Target, the bacterial HopJ type III effector protein: MALDILAQLDSGHAKFVDVIARIDSEYNHTATAFSNGTQHNAATENQGSAKVFSFAKINQLDQADTLKLFAEHYAAVLATPEANDHQNIRQFMQNGWDGIKFEGTALIAK

Starting binder: SLAQIERNARWFQRFLRNLYDKQLRKNGGGPAARRAASDLTRRFFDDYLRANRAAKRARGGGAAQERLFDQLAPSARRQ

Structure prediction before any mutation:
């Protein structure tokens, strides 16, 4: 399941919108606050990241595969190391799963 | 620019070194931990190369990027 979206991302055929659409097709999302290293995300913020991290956790993806789910945004981070955008990607690169804490359940399988 | 490409490469080299060292501190310094840390840094390095493909071509090749990777994880590459 997770392997096919990762394969599409590796081949260059999927974008972030496709990752989110796949997650939305399989899960009901509840806006949920979470911490990611030094980045705190309220339930009204960064819910695309909440979906990616929750999906990756459910599917037991490691740090490197989880980052691939951010698609073109991960590539942008790798090309702009001194920028301050995409803090959830940058924090996850630094801390991996050890820095992630959700305040509830963001995804429930349909 | 070439200067930006160089700064980006130096940043990423530091990132990989810190990632490798963090993995060893967390998991011990034995052969298995070193292999796991090297495998992880290799995967990040491959992602970096993909993201920076135009910069790679402009600087005359993957050889420079492969040498950077060799410097970051020499003990585990092709072990």
């Amino acid at each position: 399941m997770a392997l096919d979206i990762l394969a599409q991302l590796d081949s260059g055929h999927a974008k972030f919108v496709d990752v989110i659409a796949r997650i939305d097709s399989e899960y009901n999302h509840t806006a949920t606050a979470f911490s990611n290293g030094t980045q705190h995300n309220a339930a009204t913020e960064n819910q695309g990241s909440a979906k990616v991290f929750s999906f990756a956790k459910i599917n037991q993806l490691d740090q490197a595969d989880t980052l691939k789910l951010f698609a073109e945004h991960y590539a942008a981070v790798l090309a702009t190391p001194e920028a301050n955008d995409h803090q959830n990607i940058r924090q996850f690169m630094q801390n991996g799963w050890d820095g992630i804490k959700f305040e509830g359940t963001a995804l429930i399988a349909k | 620019s070439l200067a930006q490409i160089e700064r980006n490469a130096r940043w990423f080299q530091r990132f990989l070194r810190n990632l490798y060292d963090k993995q060893l501190r967390k998991n011990g310094g034995g052969p298995a931990a070193r292999r796991a840390a090297s495998d992880l840094t290799r995967r990040f390095f491959d992602d970096y190369l993909r993201a920076n493909r135009a910069a790679k071509r402009a600087r005359g090749g993957g050889a420079a990027q492969e040498r950077l990777f060799d410097q970051l994880a020499p003990s585990a590459r092709r072990q």

All structures and binding effects here are computed rather than measured, and they may be mistaken.

## Mutant 1

In the starting binder, F15 rests on target M93, R43 forms salt bridges with target D62 and D65, F44 lies against target Q63, A64 and L67, and R7 grazes target E82. Does predicted binding rise after R7H, F15D, R43A and F44Y?

Result: No, it falls sharply, and the start remains the running best. No reliable bound structure emerges. Lost salt bridges and a charge beside a nonpolar methionine are plausible causes, but the mutations cannot be judged separately.

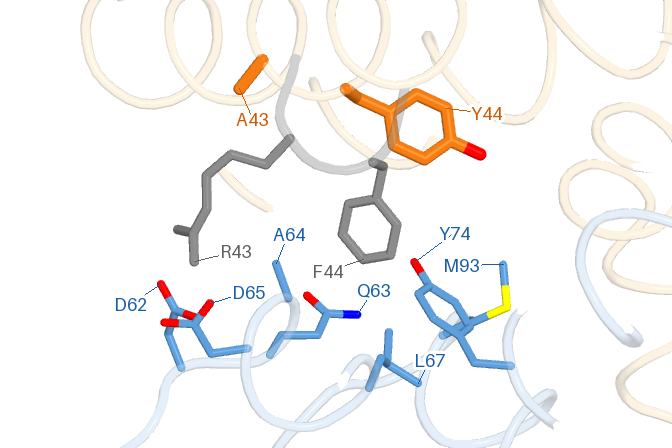
F44Y and R43A overlaid on the earlier pose near target D62, D65 and L67, with old side chains gray, new ones orange and target residues blue. The close-ups each come from a single predicted structure, whose polar contacts are dashed; only those that persist from model to model count as bonds in the text.

## Mutant 2

On helix 1, binder W11 sits against target P81, and binder K26 pairs with target D98. Is the effect of W11Y and K26N on predicted affinity positive, negative, or null?

Result: Strongly negative. The binder can no longer be placed with confidence. Tyrosine offers the proline a smaller ring and asparagine cannot form a salt bridge, so either may contribute.

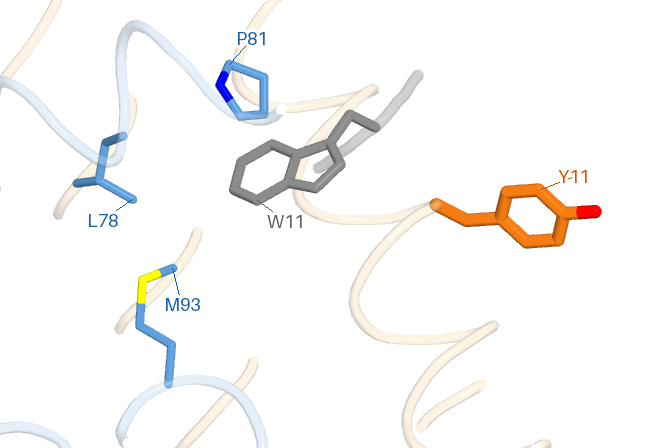
W11Y with target L78, P81 and M93.

## Mutant 3

On helix 2, binder D47 hydrogen-bonds to target Y74, while binder A51 nestles against target A75 and L78. If the binder carried D47V and A51E, would its binding get stronger?

Result: No, it would be expected to weaken greatly, and the bound arrangement is uncertain. Valine's side chain cannot hydrogen-bond, and glutamate may be too large and polar for the alanine's place.

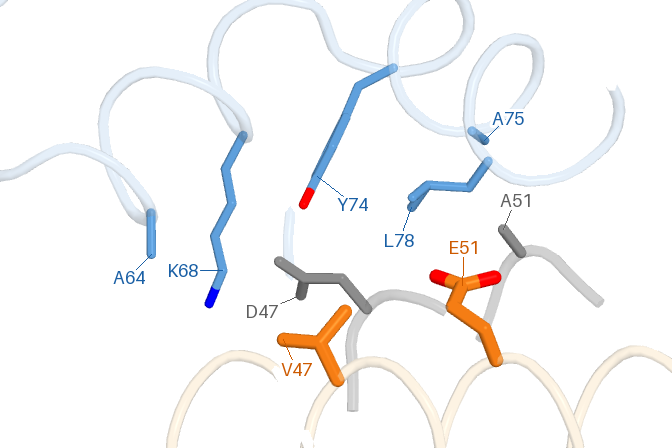
D47V and A51E overlaid on the earlier pose near target Y74, A75 and L78.

## Mutant 4

Binder L19, on helix 1, only brushes target Q63. Does modelled binding rise after L19R?

Result: No, it drops steeply, leaving no trustworthy pose. So light a contact does not explain the loss, though a long, charged side chain may be hard to accommodate here.

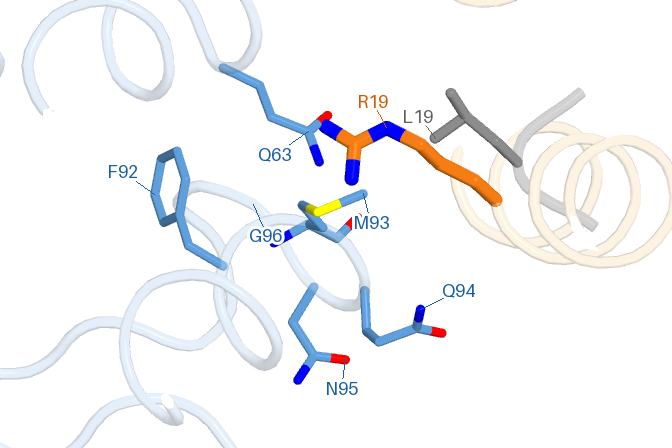
L19R overlaid on the earlier pose near target Q63, M93 and Q94.

## Mutant 5

Binder F44 contacts target Q63, A64 and L67, and binder N52 hydrogen-bonds to the backbone of target L78. Binder Q65 and Q71, on helix 3, make no lasting target contact. Is the predicted effect of F44M, N52Q, Q65H and Q71R positive, negative, or null?

Result: Essentially null, so none is kept. Binder M44 only skims target L67 and Y74, and binder Q52 grazes target A79. Binder L40 gains packing on target Q63 and A64, but binder D47 loses its hydrogen bond and sits near the like-charged target D10. Gains and losses may cancel.

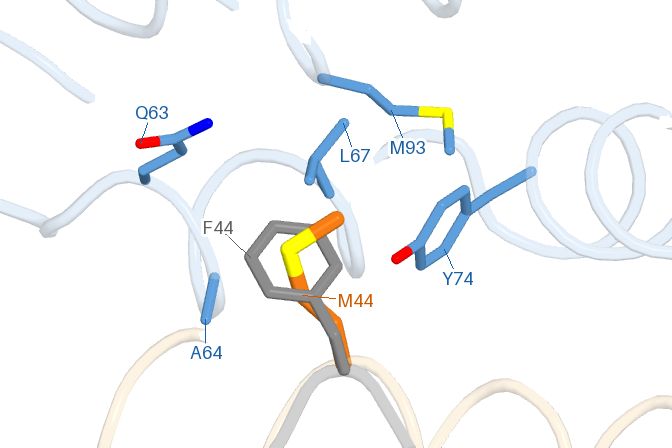
F44M with target Q63, A64, L67, Y74 and M93.

## Mutant 6

Binder W11, K26, F44 and D47 meet target P81, D98, L67 and Y74, respectively. Would a binder carrying W11V, K26H, F44S and D47F hold the target more tightly?

Result: No, it is predicted to bind far more weakly, with no dependable pose. Two aromatic side chains shrink and two charged ones are replaced, which probably undermines both helices' contacts at once.

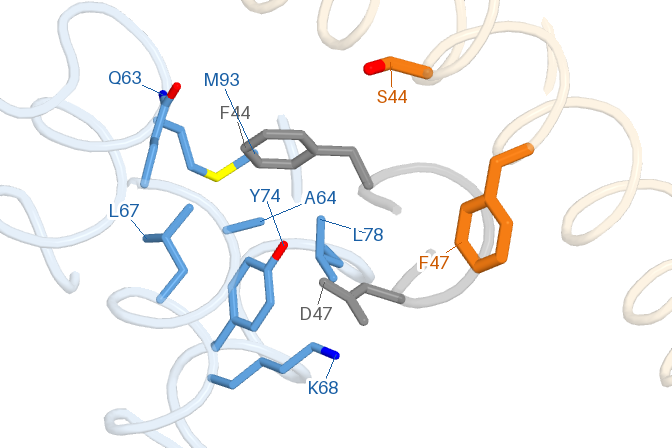
F44S and D47F overlaid on the earlier pose near target L67, K68 and Y74.

## Mutant 7

The ring of binder F15 lies on target M93. Does computed binding rise after F15S alone?

Result: No, it falls a long way, and the complex cannot be modelled reliably. A small, polar serine presumably cannot cover the methionine as phenylalanine does, which points to an important hydrophobic contact.

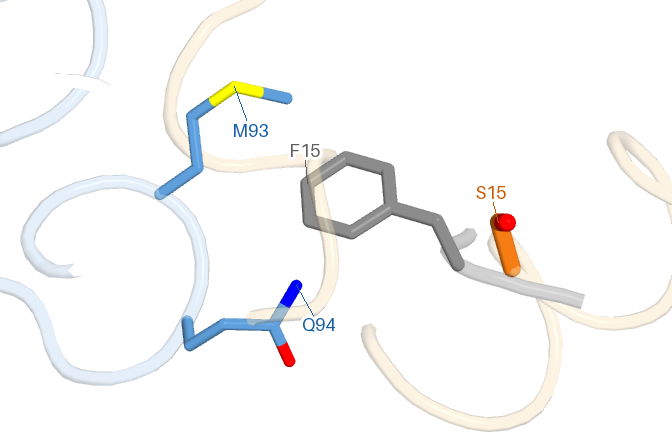
F15S overlaid on the earlier pose beside target M93 and Q94.

## Mutant 8

Binder D47 both leans on target Y74 and hydrogen-bonds to it. Is the effect of D47V alone on predicted affinity positive, negative, or null?

Result: Negative, by a wide margin, with no convincing bound structure. This mutation is therefore damaging even without the A51E of mutant 3. Loss of the carboxylate is the likely reason, and valine's branched side chain also suits helices poorly.

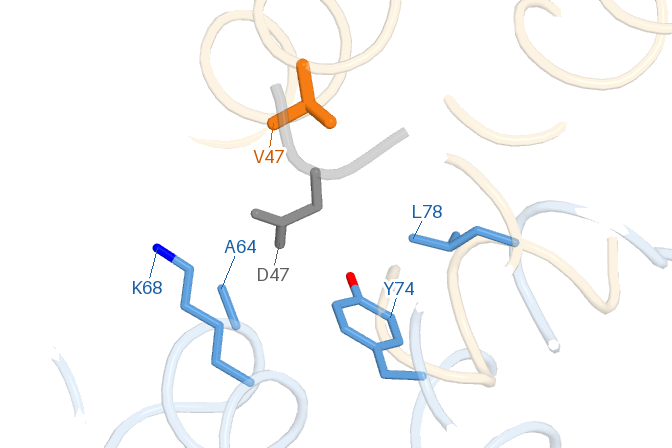
D47V overlaid on the earlier pose near target K68, Y74 and L78.

## Mutant 9

Binder F15 covers target M93, K22 bonds to the backbone of target Q94, D47 bonds to target Y74, and R50 just reaches target D10. If the binder carried F15G, K22H, D47N and R50K, would binding strengthen?

Result: No, predicted binding would be much weaker, and the pose is unresolved. Given mutant 7, removing the F15 ring may be enough, so little can be concluded about the other mutations.

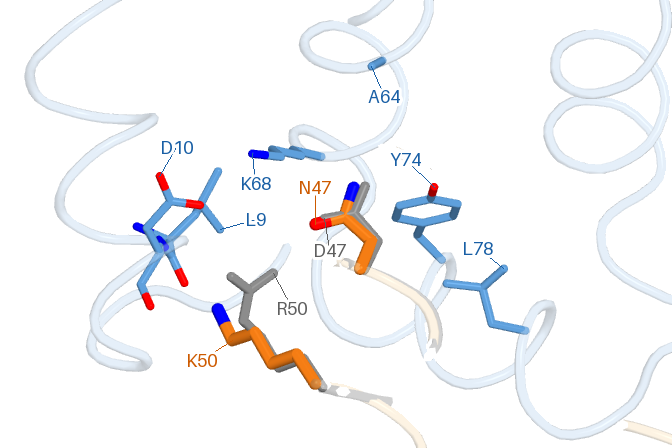
D47N and R50K overlaid on the earlier pose near target D10, K68 and Y74.

## Mutant 10

Binder F44 rests on target Q63, A64 and L67, and binder N52 bonds to target L78, while binder A54 and K56 have no stable target partner. Does predicted binding rise after F44M, N52Q, A54L and K56A?

Result: No, it stays about flat, and the start is still the running best. Binder M44 fits against target L67 and M93, while binder Q52 and L54 brush target A79 and G12, respectively. As in mutant 5, binder D47 loses its bond to target Y74 and binder A51 its packing on target L78, perhaps offsetting any gain.

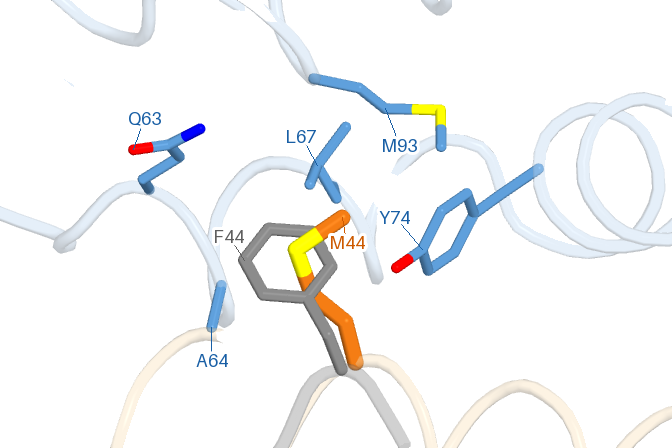
F44M among target A64, L67, Y74 and M93.

## Mutant 11

Binder F44 sets a rigid ring against target Q63, A64 and L67. Is the effect of F44M alone on modelled affinity positive, negative, or null?

Result: Positive, and this mutant becomes the running best. Binder M44 packs against target L67 and M93, binder L40 settles onto target Q63 and A64, and binder F15 adds contact with target Q94. Flexible methionine seems to let its neighbours fit more closely. Unlike in mutants 5 and 10, binder D47 keeps its hydrogen bond, which may explain the difference.

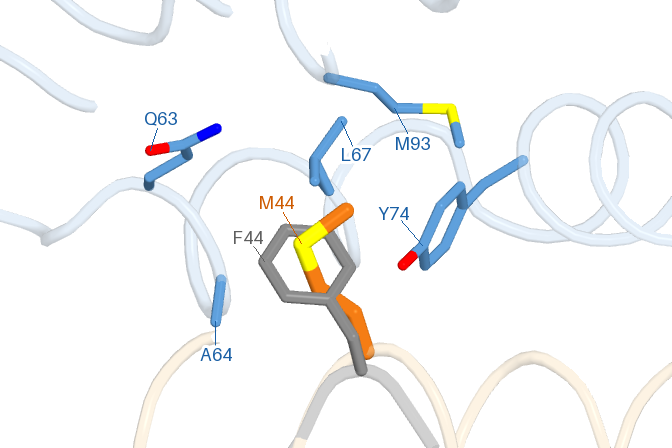
F44M beside target Q63, A64, L67 and M93.

## Mutant 12

In the running best, now carrying F44M, binder W11 still lies on target P81. Would W11F make binding stronger?

Result: No, the prediction is far weaker binding, with no secure placement on the target. Valine and tyrosine also appear here in much poorer mutants, but this mutation stands alone. It suggests that the proline needs tryptophan's broad face, and that a smaller aromatic ring is insufficient.

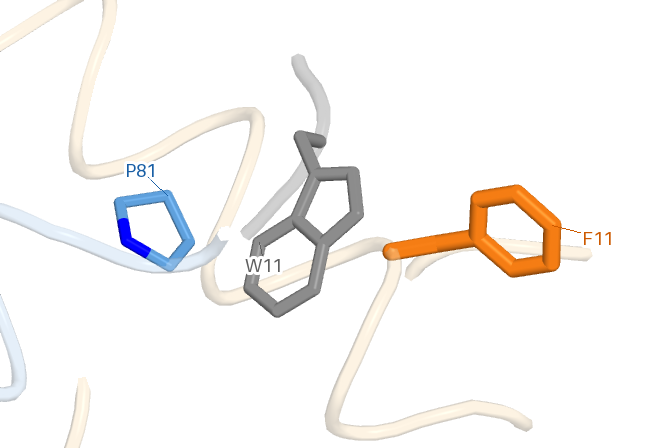
W11F beside target P81.

## Mutant 13

Binder L40 touches target Q63 and A64, and one helical turn away, binder R43 forms salt bridges with target D62 and D65. Does computed binding rise after L40S and R43T?

Result: No, it falls heavily. The binder shifts position, with S40 scarcely reaching target Q63 and T43 retaining only the packing on target A64. Short, neutral side chains probably supply neither the hydrophobic cover nor the positive charge this patch favors.

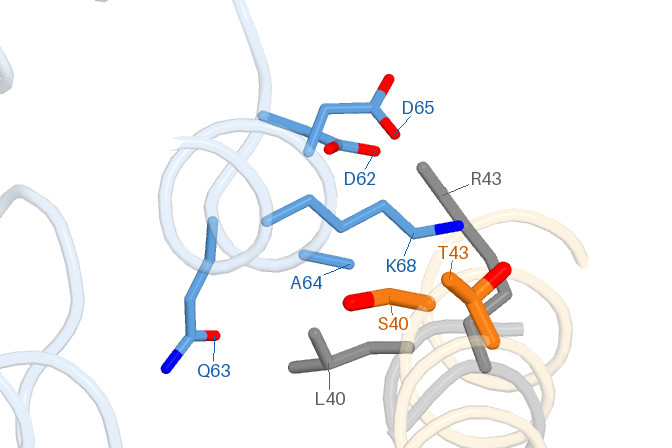
R43T and L40S with target D62, Q63, A64 and D65.

## Mutant 14

Binder F15 lies on target M93 and Q94, Q23 grazes target Q63, and L40 meets target Q63 and A64. In the running best, binder D47 pairs with target K68 as well as bonding to target Y74. Is the predicted effect of F15K, Q23H, L40F and D47L positive, negative, or null?

Result: Severely negative, and no credible pose remains. Losing F15 or D47 is costly in mutants 7 and 8, so those mutations are the likeliest causes.

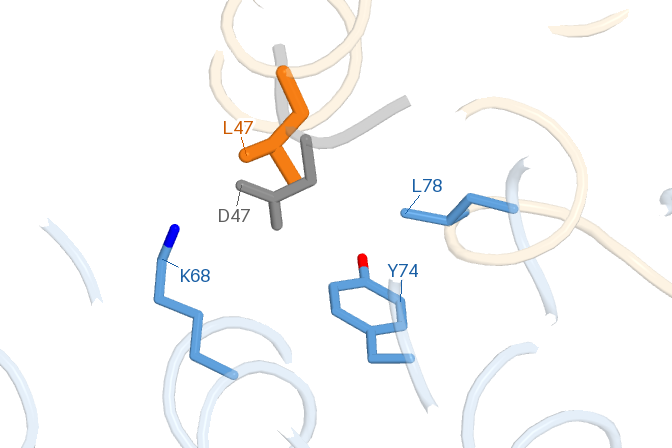
D47L overlaid on the earlier pose near target K68, Y74 and L78.

## Mutant 15

Binder Q23 makes only glancing contact with target Q63, whereas binder D47 engages target K68 and Y74. If the binder carried Q23L and D47V, would it bind more strongly?

Result: No, it would be expected to bind much less well, and its position is unclear. This echoes mutant 8, presumably because valine offers nothing polar to the target's lysine or tyrosine. The role of Q23L cannot be separated.

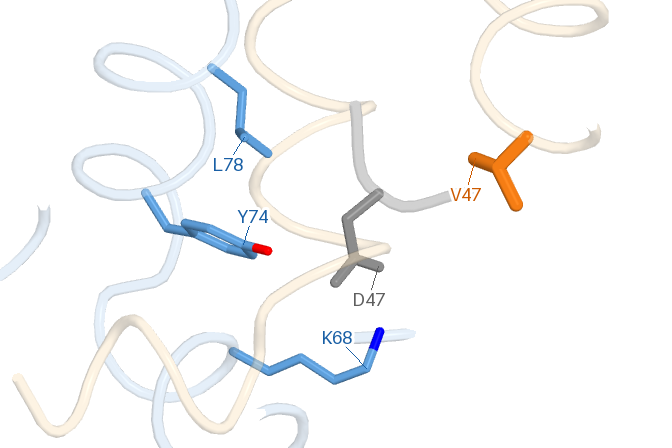
D47V overlaid on the earlier pose beside target K68 and Y74.

## Mutant 16

Binder L19 lightly touches target Q63, M93 and Q94, and binder N52 hydrogen-bonds to the backbone of target L78. Does modelled binding rise after L19F and N52F?

Result: No, it declines sharply. Binder F19 presses on target Q63, but binder F52 finds no steady partner. Although binder N8 gains a bond to target L78, binder K22 loses one to target N95, and binder M44 loses its packing on target L67. The bulk at binder position 19 may unsettle its neighbours, compounding the bond lost at 52.

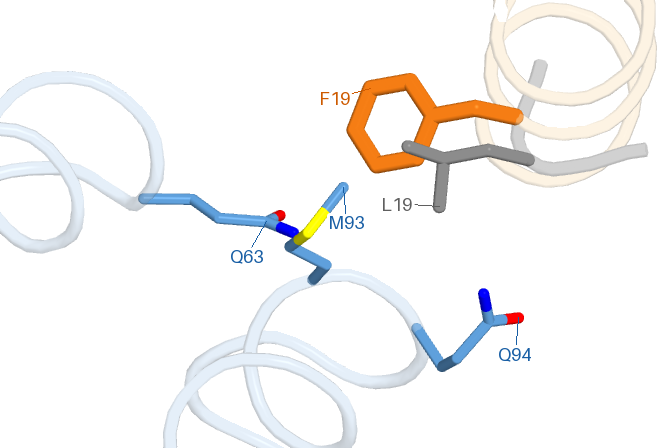
L19F with target Q63, M93 and Q94.

## Mutant 17

Binder L19 skirts target Q63, M93 and Q94, while binder A51 tucks against target A75 and L78. Is the effect of L19T and A51Y on computed affinity positive, negative, or null?

Result: Strongly negative. Binder Y51 keeps the alanine's contacts and adds target Y74, but binder T19 loses steady contact and binder M44 no longer packs against target L67. Tyrosine may prop the helix away, or leucine may be needed at binder position 19, where every replacement tried belongs to a much poorer mutant.

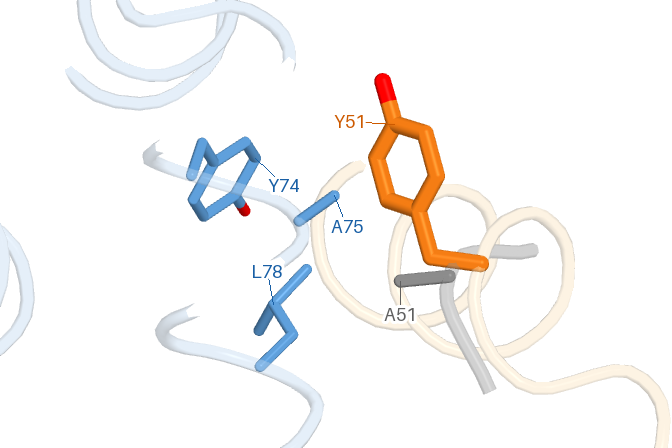
A51Y with target Y74, A75 and L78.

## Mutant 18

Binder Y48 rests on target L78, while binder A32, Q71 and P74 have no persistent target contact. If the binder carried A32R, Y48F, Q71R and P74R, would its binding get stronger?

Result: Yes, it is predicted to strengthen, and all four mutations join F44M in the running best. Binder F48 still rests on target L78, and the arginines make no steady contact, so the contacts do not explain the gain. Dropping a hydroxyl near leucine might help, as might added positive charge near an acidic target.

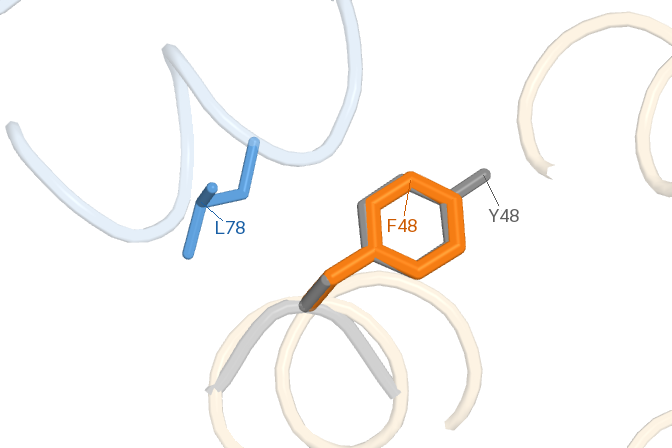
Y48F beside target L78.

## Mutant 19

Binder N52 hydrogen-bonds to the backbone of target L78, and binder K56 has no regular target partner. Does predicted binding rise after N52Q and K56S?

Result: Yes, it rises, and both mutations are kept. Binder Q52 bonds to the backbones of target L78 and A79, and binder R7 gains a salt bridge with target E82. Glutamine's longer reach may help, but it is not separated from K56S. It only grazes target A79 in mutants 5 and 10, so its value probably depends on the surrounding sequence.

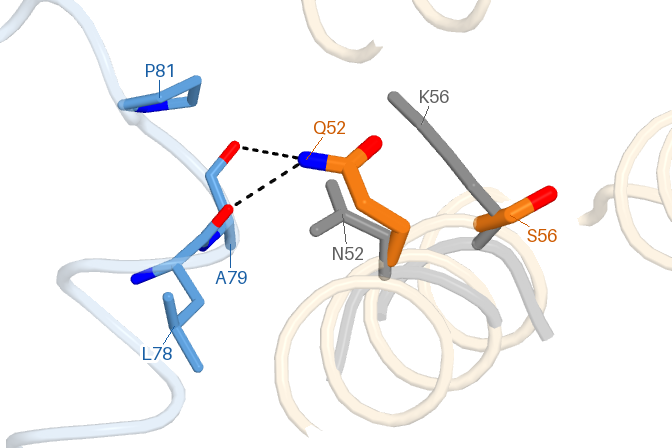
N52Q and K56S with target L78, A79 and P81.

## The overall best

Mutant 19 is the best design, with far better predicted binding than the start and a confidently modelled interface. It carries A32R, F44M, Y48F, N52Q, K56S, Q71R and P74R.

Final sequence: SLAQIERNARWFQRFLRNLYDKQLRKNGGGPRARRAASDLTRRMFDDFLRAQRAASRARGGGAAQERLFDRLARSARRQ

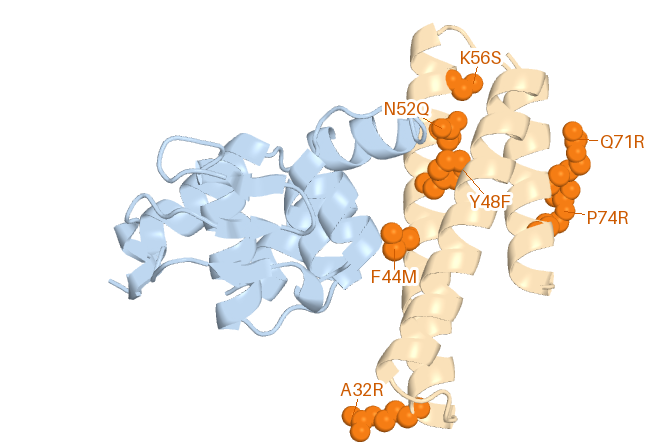
The whole final complex, with the target pale blue, the binder pale orange and side chains that differ from the start as orange spheres.

## What does this target want from a binder?

On binder helix 1, the predictions favor large aromatic side chains: tryptophan at 11 against target P81, and phenylalanine at 15 against target M93 and Q94. Binder F12, never varied, covers target L78 and M93. Leucine at 19 appears worth keeping despite its light contacts.

On binder helix 2, they favor methionine over phenylalanine at 44, facing target L67 and M93, and aspartate at 47 for target K68 and Y74. The best design also has leucine at 40 for target Q63 and A64, phenylalanine at 48 and a small alanine at 51 around target L78, and glutamine at 52 for the target backbone, though these positions are only varied alongside others. Around this core, positive side chains meet acidic ones: binder R43 with target D62 and D65, binder K26 with target D98, and binder R7 with target E82.

The predictions most directly disfavor shrinking binder W11 or F15, putting arginine at 19, or replacing D47 with a nonpolar residue such as valine. Combined mutations also argue against short polar side chains at 40 and 43, bulk or charge at 51, and an aromatic ring in place of the amide at 52.